The target is an HTH cro/C1-type domain-containing protein from Tissierella.

Target sequence: MIITRELLINKRIENKLTQKNLAEIIGISQQMISLIETEKRKPTIEIAKRLEILFKTPMEELFPDIFSNIN

Starting nanobody, numbered sequentially along the chain: QVQLQESGGGLVQAGGSLRLTCALSERTDSFGVLGWFRQPPGKEREFVASLWTSDGSTHYTDSVKGRFTISRDNAENTLYLQMNSLKTEDTAVYYCAAFPSDRSDRSPTPIYWGQGTQVTVSS

A model of the two together, with the target as the first chain:
């Protein structure tokens, strides 16, 4: 099984954040975080930007499945 | 090395107000996100509020909306939490937190935490 958003999950865990904590910090539901981390939902641009800011990591690296085939 | 120091906690009667202060060793604009968390007695640490320095947006846990206000003073390297209409359920150790915004750090970047300040709300 290939998990292309593994870096996103690892950044959350490295910062000692639960999915609930991350959702609260960003201002979305915990369910939305779970769906995004498991590739069942695309983040909005606003959510992707907030995750980039929060984790100091380009959104292209957090979401390689979204950005790998556009260019 | 980022250092955070909370102050302003204490004993207050229900309905009262307190303002917590977090002194940072760097300007608040050095961080992408600033926040307050709290740990009630015998419970896990929980989110209280966040402030996003990029656009100034704020988020609050439901139990404090309308009563608590997160703010900052970049010139004084300071984060604030104004707490009004305090309730006994607000009793907790309050922690400030900072998320670095600088992308030059290639190691895992931890959340920086203060040591905590006790807030006790009596009836």
């Amino acid at each position: 099984m290939i998990i292309t958003r593994e870096l996103l999950i690892n950044k959350r865990i490295e910062n000692k954040l639960t999915q609930k904590n991350l959702a609260e910090i960003i201002g979305i539901s915990q369910q939305m975080i779970s769906l995004i981390e498991t590739e069942k939902r695309k983040p909005t641009i606003e959510i992707a930007k907030r995750l980039e800011i929060l984790f100091k990591t380009p959104m292209e690296e957090l979401f390689p499945d979204i950005f790998s085939n556009i260019n | 090395q980022v250092q955070l120091q909370e102050s302003g906690g204490g004993l207050v009667q229900a309905g009262g107000s307190l303002r917590l202060t977090c002194a940072l060793s760097e300007r608040t604009d050095s961080f992408g996100v600033l926040g307050w968390f709290r740990q009630p007695p015998g419970k896990e640490r929980e989110f209280v509020a966040s402030l996003w320095t990029s656009d100034g947006s704020t988020h609050y846990t439901d139990s404090v909306k309308g009563r608590f206000t997160i703010s900052r003073d970049n010139a004084e390297n300071t984060l604030y939490l104004q707490m009004n209409s305090l309730k006994t359920e607000d009793t907790a150790v309050y922690y400030c937190a900072a998320f670095p915004s600088d992308r030059s750090d290639r190691s895992p970047t931890p959340i920086y935490w203060g040591q905590g300040t006790q807030v006790t709300v009596s009836s």

All the structures here are computed, and so is every verdict on whether a mutation helps, harms or preserves binding; nothing is measured.

## Candidate 1: S50E

In the binder's CDR2, S50 forms a hydrogen bond to the backbone of target I25. Can a longer, negatively charged glutamate do this job?

Result: Predicted affinity decreases sharply, and the starting design remains the incumbent. The model cannot place the mutant on the target with confidence. Serine's small hydroxyl can donate a hydrogen bond to a backbone carbonyl, which a carboxylate cannot, and the extra bulk and charge probably sit badly beside target E24 and I25.

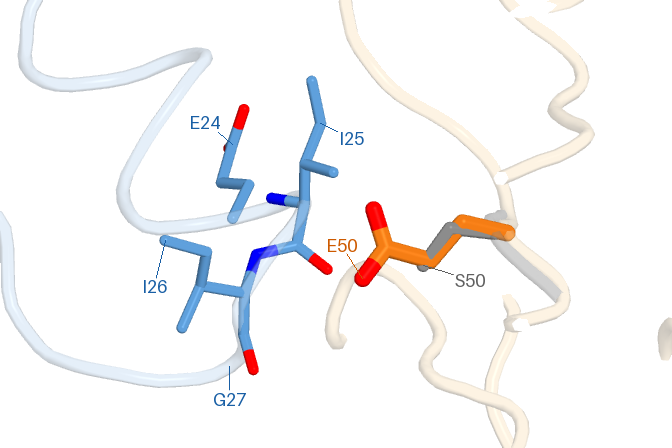
S50E laid onto the earlier design's pose near target E24, I25, I26 and G27, with the old side chain gray, the new one orange and target residues blue. Here and below, any dashes link polar atoms that lie close in one sampled model; a bond that most other predictions lack is treated as absent in the text.

## Candidate 2: F99M

F99, in the binder's CDR3, rests against two hydrophobic helix residues of the target, I25 and L54. What happens when flexible methionine replaces the ring?

Result: By the model, this candidate is less likely to bind, and it is set aside. No reliable pose emerges, so its contacts are unknown. Methionine is also hydrophobic, which suggests that the site needs the particular shape of phenylalanine as well.

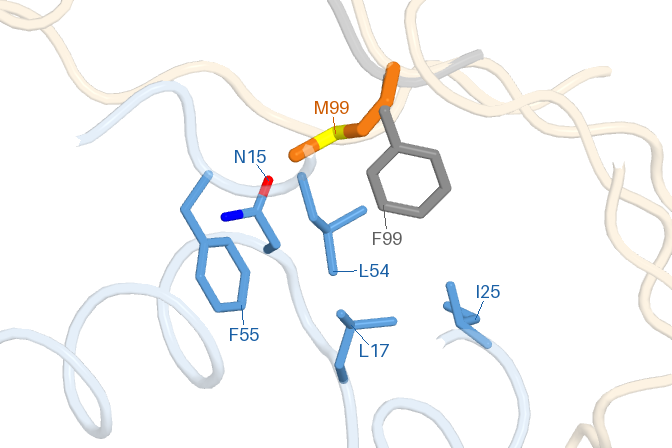
F99M with target N15, L17, I25, L54 and F55.

## Candidate 3: F99Y

Tyrosine keeps the ring that binder F99 lays against target I25 and L54, and adds a hydroxyl. How does the site respond?

Result: Predicted affinity decreases, again without a trustworthy pose, so F99 stays. The hydroxyl may lack room or a polar partner among these hydrocarbon side chains. Together, the two substitutions point to a preference for a flat, wholly nonpolar group.

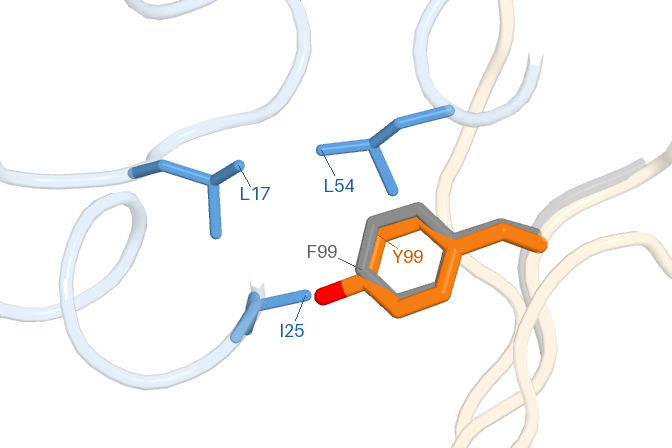
F99Y with target L17, I25 and L54.

## Candidate 4: T109V

Binder T109, in CDR3, lies against K56 in a target loop. Valine has nearly the same shape, with a methyl in place of the hydroxyl. Does the swap matter?

Result: Predicted affinity holds about steady, and the incumbent stands. V109 makes no consistent contact with the target, so the threonine's contact with the lysine seems to be worth little.

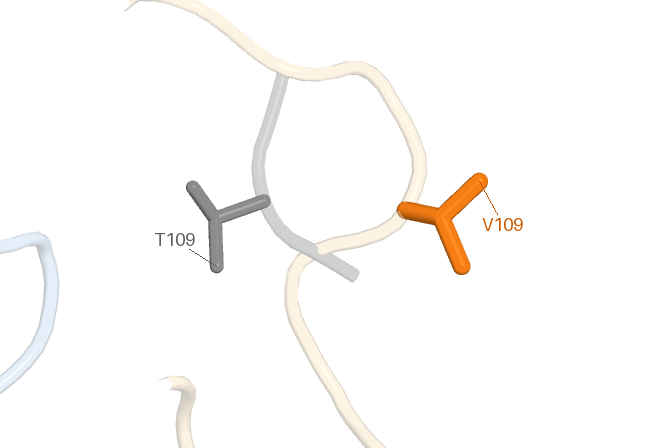
T109V, with the old binder laid onto the new pose and no target residue close enough to draw.

## Candidate 5: D102P

The backbone of binder D102, in CDR3, is hydrogen-bonded to target K56. What does proline do here, removing a charge and stiffening the loop?

Result: The candidate is about as likely to bind as the incumbent, by the model, and is not adopted. P102 settles against target I53, while the hydrogen bond disappears and binder P108 loses its contact with target E14. The new hydrophobic contact may roughly offset those losses.

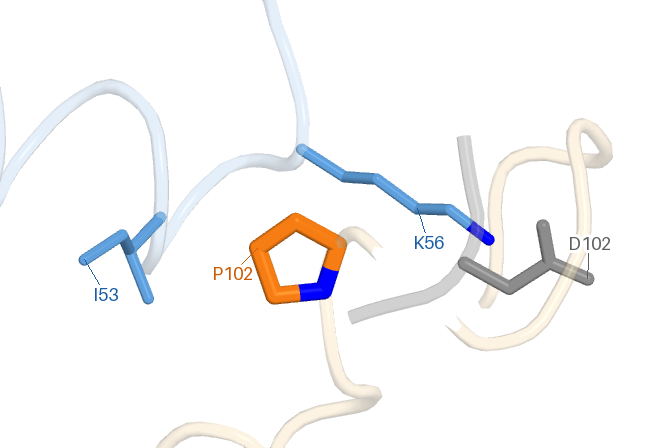
D102P with target I53 and K56.

## Candidate 6: P110N

P110, toward the end of the binder's CDR3, only grazes target N15. How does a polar, more flexible asparagine compare?

Result: Predicted affinity increases greatly, and P110N becomes the incumbent. N110 forms a hydrogen bond through its backbone to target N15 and leans on target K56. Proline has no backbone NH and restricts the chain, so replacing it plausibly lets the loop reach N15, while the new side chain supplies contact of its own.

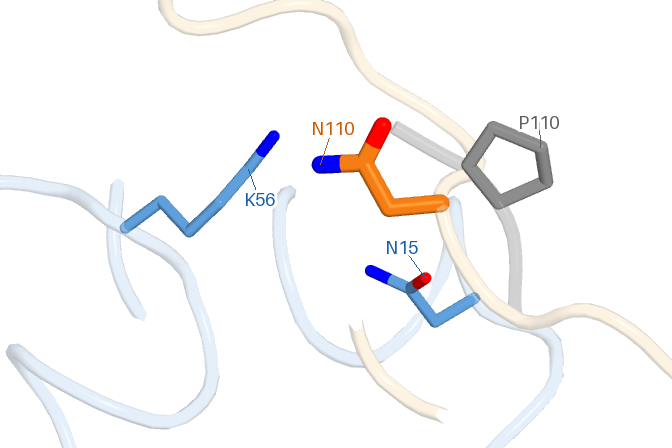
P110N with target N15 and K56.

## Candidate 7: D55Y

In CDR2, binder D55 forms a salt bridge with R50 on a target helix. What comes of exchanging that charge for tyrosine's ring and hydroxyl?

Result: The model finds this candidate far less likely to bind, so D55 is retained. Y55 makes a hydrogen bond to target K49, but the salt bridge is gone, as is the hydrogen bond from binder S57 to target R50. The aspartate probably holds the arginine where neighboring binder residues can reach it, and one new hydrogen bond seems a poor substitute.

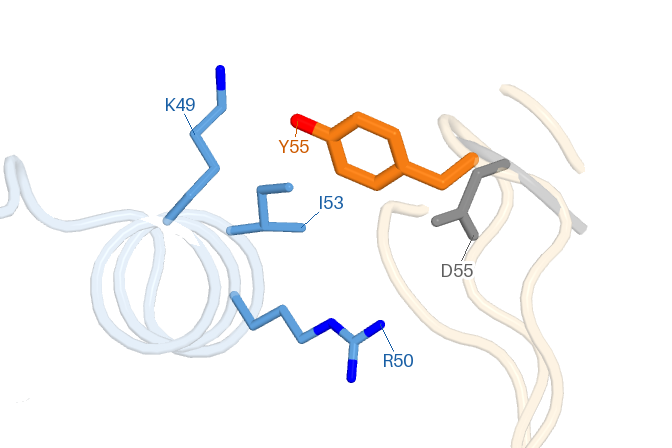
D55Y with target K49, R50 and I53.

## Candidate 8: D105S

Binder D105, in CDR3, makes only glancing contact with target K56. What is the effect of a small, neutral serine?

Result: Predicted affinity decreases, and the incumbent keeps its place. S105 has no lasting contact with the target. So faint an original contact hardly explains the drop, but opposite charges attract at a distance, and the aspartate may help draw the loop toward the lysine.

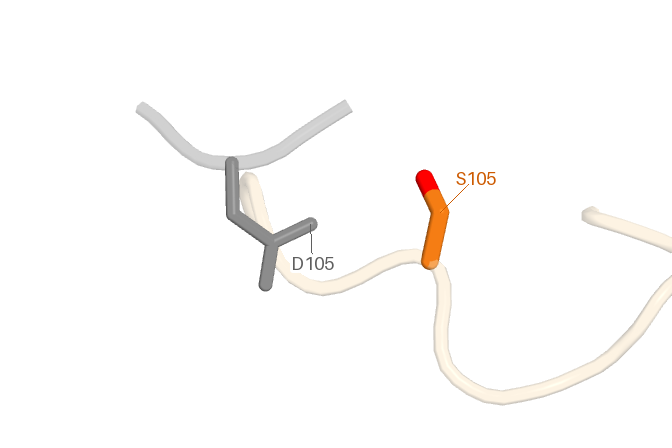
D105S, with the old binder laid onto the new pose and no target residue near enough to show.

## Candidate 9: N110G

Binder N110 bonds to target N15 through its backbone and lies against target K56. Glycine keeps a backbone NH but has no side chain. How does it fare?

Result: Binding becomes less likely, by the model, and N110 stays. G110 merely brushes target N15, with neither the hydrogen bond nor the packing on K56. An available NH is apparently not enough; the asparagine side chain probably helps hold the backbone in position.

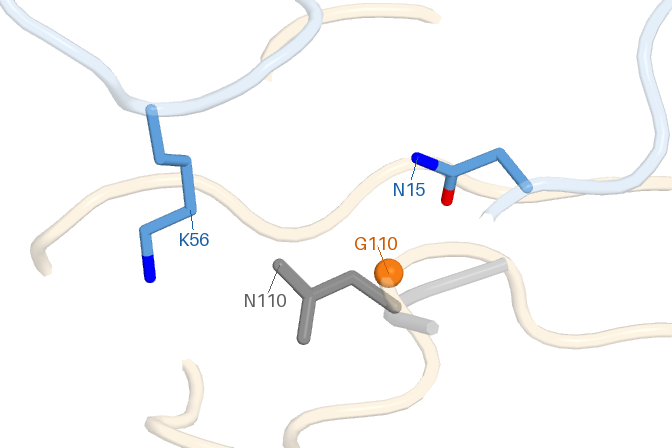
N110G with target N15 and K56.

## Candidate 10: T109V

With N110 now beside it, binder T109 just skims target N15. Does valine behave differently in this setting?

Result: Predicted affinity is again essentially unchanged, and T109 remains. V109 has only a faint contact with target K56. In both backgrounds, the threonine hydroxyl appears dispensable.

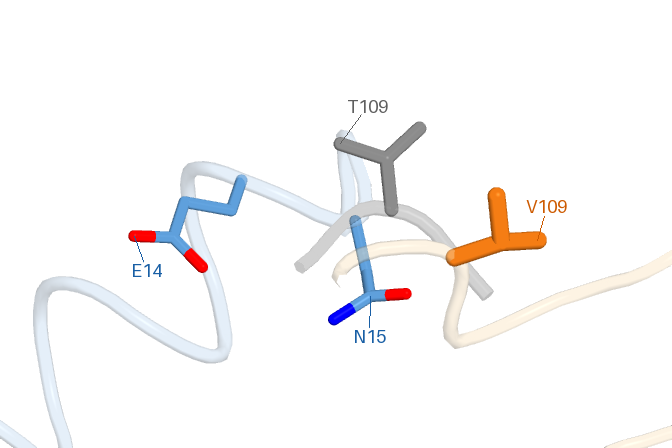
T109V with target E14 and N15.

## Candidate 11: P108G

Binder P108, in CDR3, sits at the edge of contact with E14 on a target helix. What follows when rigid proline gives way to flexible glycine?

Result: The model sees little difference in the likelihood of binding, so the incumbent stays. G108 touches target E14 just as lightly. The proline ring seems to be needed neither for contact nor for shaping the loop.

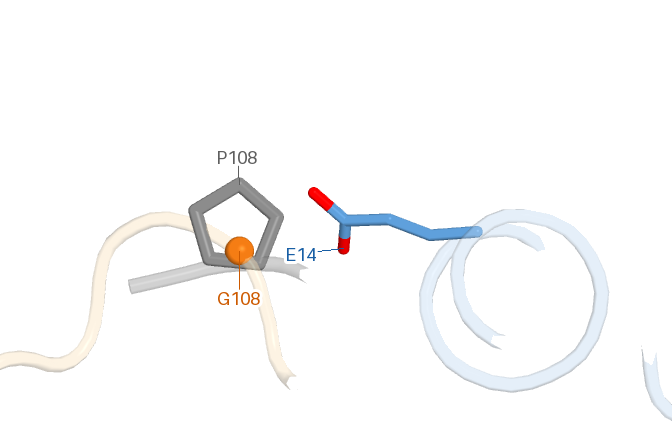
P108G with target E14.

## Candidate 12: I111L

In the binder's CDR3, I111 packs against target N15 and L17. Leucine is the same size but branches one carbon farther from the backbone. Does the target tell them apart?

Result: Predicted affinity increases, and I111L joins P110N in the new incumbent. L111 keeps the contact with target L17 and forms a backbone hydrogen bond to target N15. Binder N110 also gains a hydrogen bond to the backbone of target L54. Moving the branch outward probably lets this stretch of the loop sit closer while preserving its hydrophobic contact.

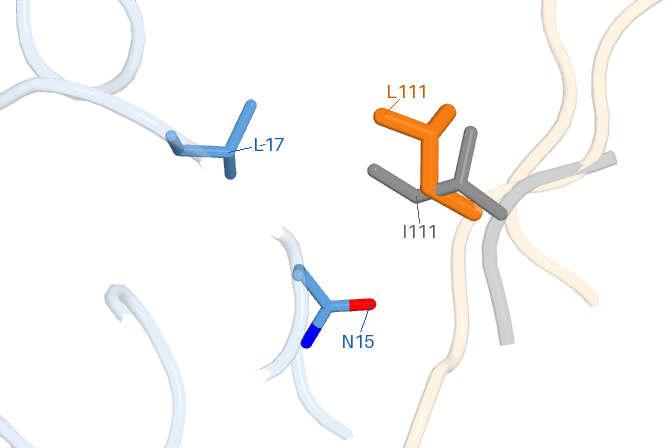
I111L with target N15 and L17.

## Candidate 13: P108Y

Binder P108 now lightly touches target E14 and N15. What does a large aromatic tyrosine bring to this spot?

Result: There is a steep decrease in predicted affinity, and the mutation is dropped. Y108 hardly reaches target E14, and the loop loses its grip elsewhere. Binder D105 gives up a backbone hydrogen bond it has by now formed with target K56, and binder N110 loses both its bond to the target L54 backbone and its packing on K56. The bulky, rigid ring may push the loop out of position.

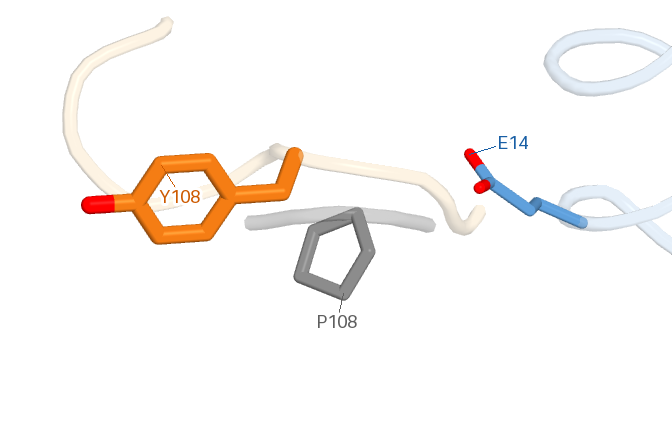
P108Y with target E14.

## Candidate 14: P100D

In the incumbent, P100 of the binder's CDR3 is only just in contact with target K56. How does aspartate fare in its place?

Result: This candidate is more likely to bind, by the model, and takes over as the incumbent, carrying P110N and I111L with it. D100 forms a salt bridge with target K56. Binder W52, in CDR2, gains contact with target L54, and binder T109 with target E14 and N15. Pairing the lysine with an opposite charge is the likely benefit, and removing the proline may also let the binder seat more snugly.

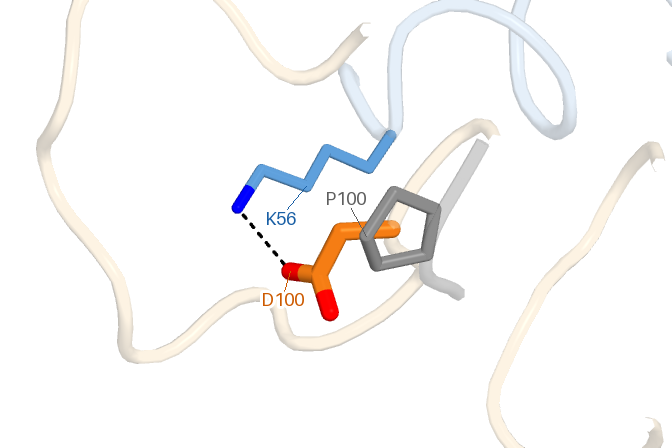
P100D with target K56.

## Candidate 15: N110P

Binder N110 now bonds through its backbone to target N15, bonds to the backbone of target L54, and rests on target F55 and K56. With L111 and D100 present, what does restoring the original proline do?

Result: Predicted affinity decreases steeply, so N110 is kept. P110 retains only the contact with target K56. Binder W52 also loses touch with target L54, and binder D105 loses its backbone hydrogen bond and a salt bridge to K56. Proline cannot donate hydrogen bonds, and the spreading losses suggest that asparagine helps organize the surrounding interface.

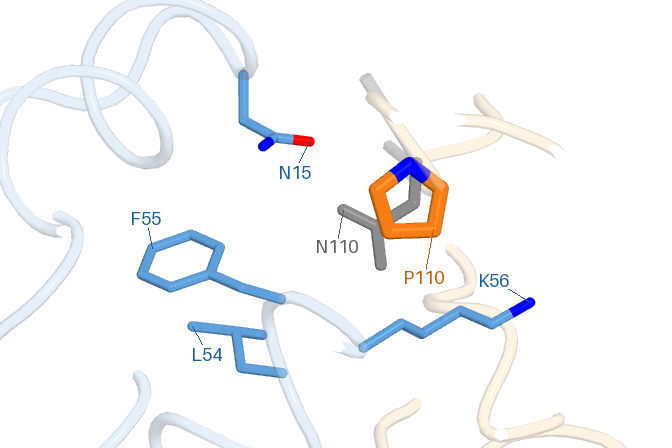
N110P with target N15, L54, F55 and K56.

## Candidate 16: P108L

Binder P108 currently makes marginal contact with target K11 and E14. How does leucine, hydrophobic and more flexible than an aromatic ring, perform here?

Result: Predicted affinity stays about level, and the incumbent holds. L108 packs against target K11 and E14 and forms a backbone hydrogen bond to target N15. Binder R106 gains a salt bridge with target E61 and binder S107 a backbone hydrogen bond to target K11, while binder T109 loses contact with N15. The added contacts do not explain the flat outcome; they may be too exposed to contribute much.

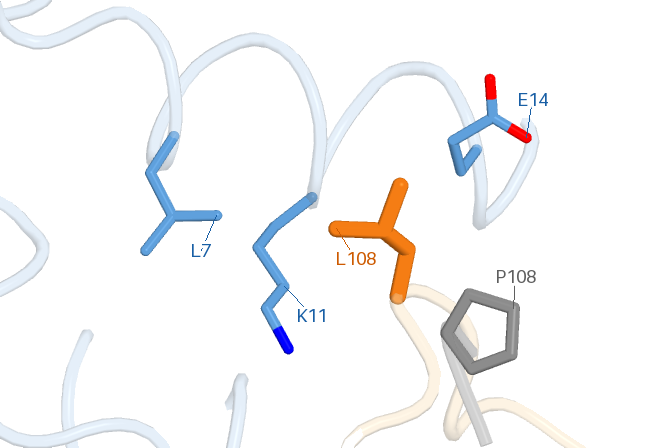
P108L with target L7, K11 and E14.

## The design and its target

The best design is candidate 14, which combines P100D, P110N and I111L, all in CDR3. Its interface is predicted with confidence, and by the model it is far more likely to bind than the starting nanobody.

Its sequence: QVQLQESGGGLVQAGGSLRLTCALSERTDSFGVLGWFRQPPGKEREFVASLWTSDGSTHYTDSVKGRFTISRDNAENTLYLQMNSLKTEDTAVYYCAAFDSDRSDRSPTNLYWGQGTQVTVSS

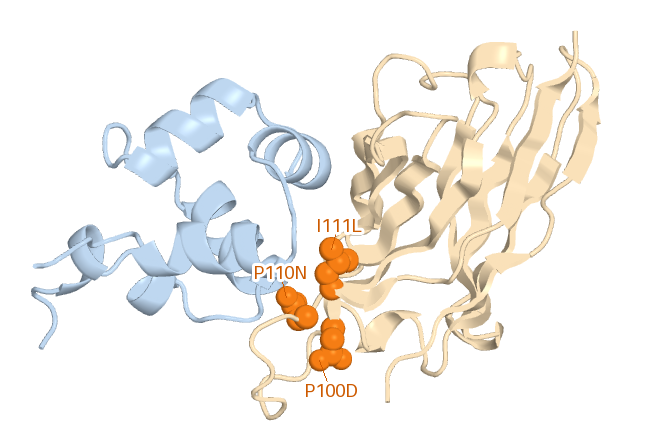
The whole final complex, with the target pale blue, the binder pale orange and the side chains that differ from the start as orange spheres.

The predictions favor a nonpolar cover over target I25 and L54. Binder F99 supplies it with V33, W52 and the framework residues F37 and F47. Only F99 is tested among these, and phenylalanine is preferred to both methionine and tyrosine. Nearby, binder position 50 favors small serine, which bonds to the target I25 backbone, over glutamate.

The target's two central positive charges are best met with aspartates in these models. Binder D55 pairs with target R50, supported by hydrogen bonds from binder S57 and H59, while binder D100 and D105 pair with target K56. Binder R103 adds a salt bridge to target E52, though its value is untested.

At target N15, the predictions favor backbone hydrogen bonds from binder positions 110 and 111, with asparagine at 110 also reaching the target L54 backbone and leucine at 111 resting on target L17. The binder has some freedom elsewhere, accepting proline at 102, glycine or leucine at 108, and valine at 109. The predictions argue against removing the binder's charges at 55 and 105, putting proline or glycine at 110, or placing a bulky tyrosine at 108.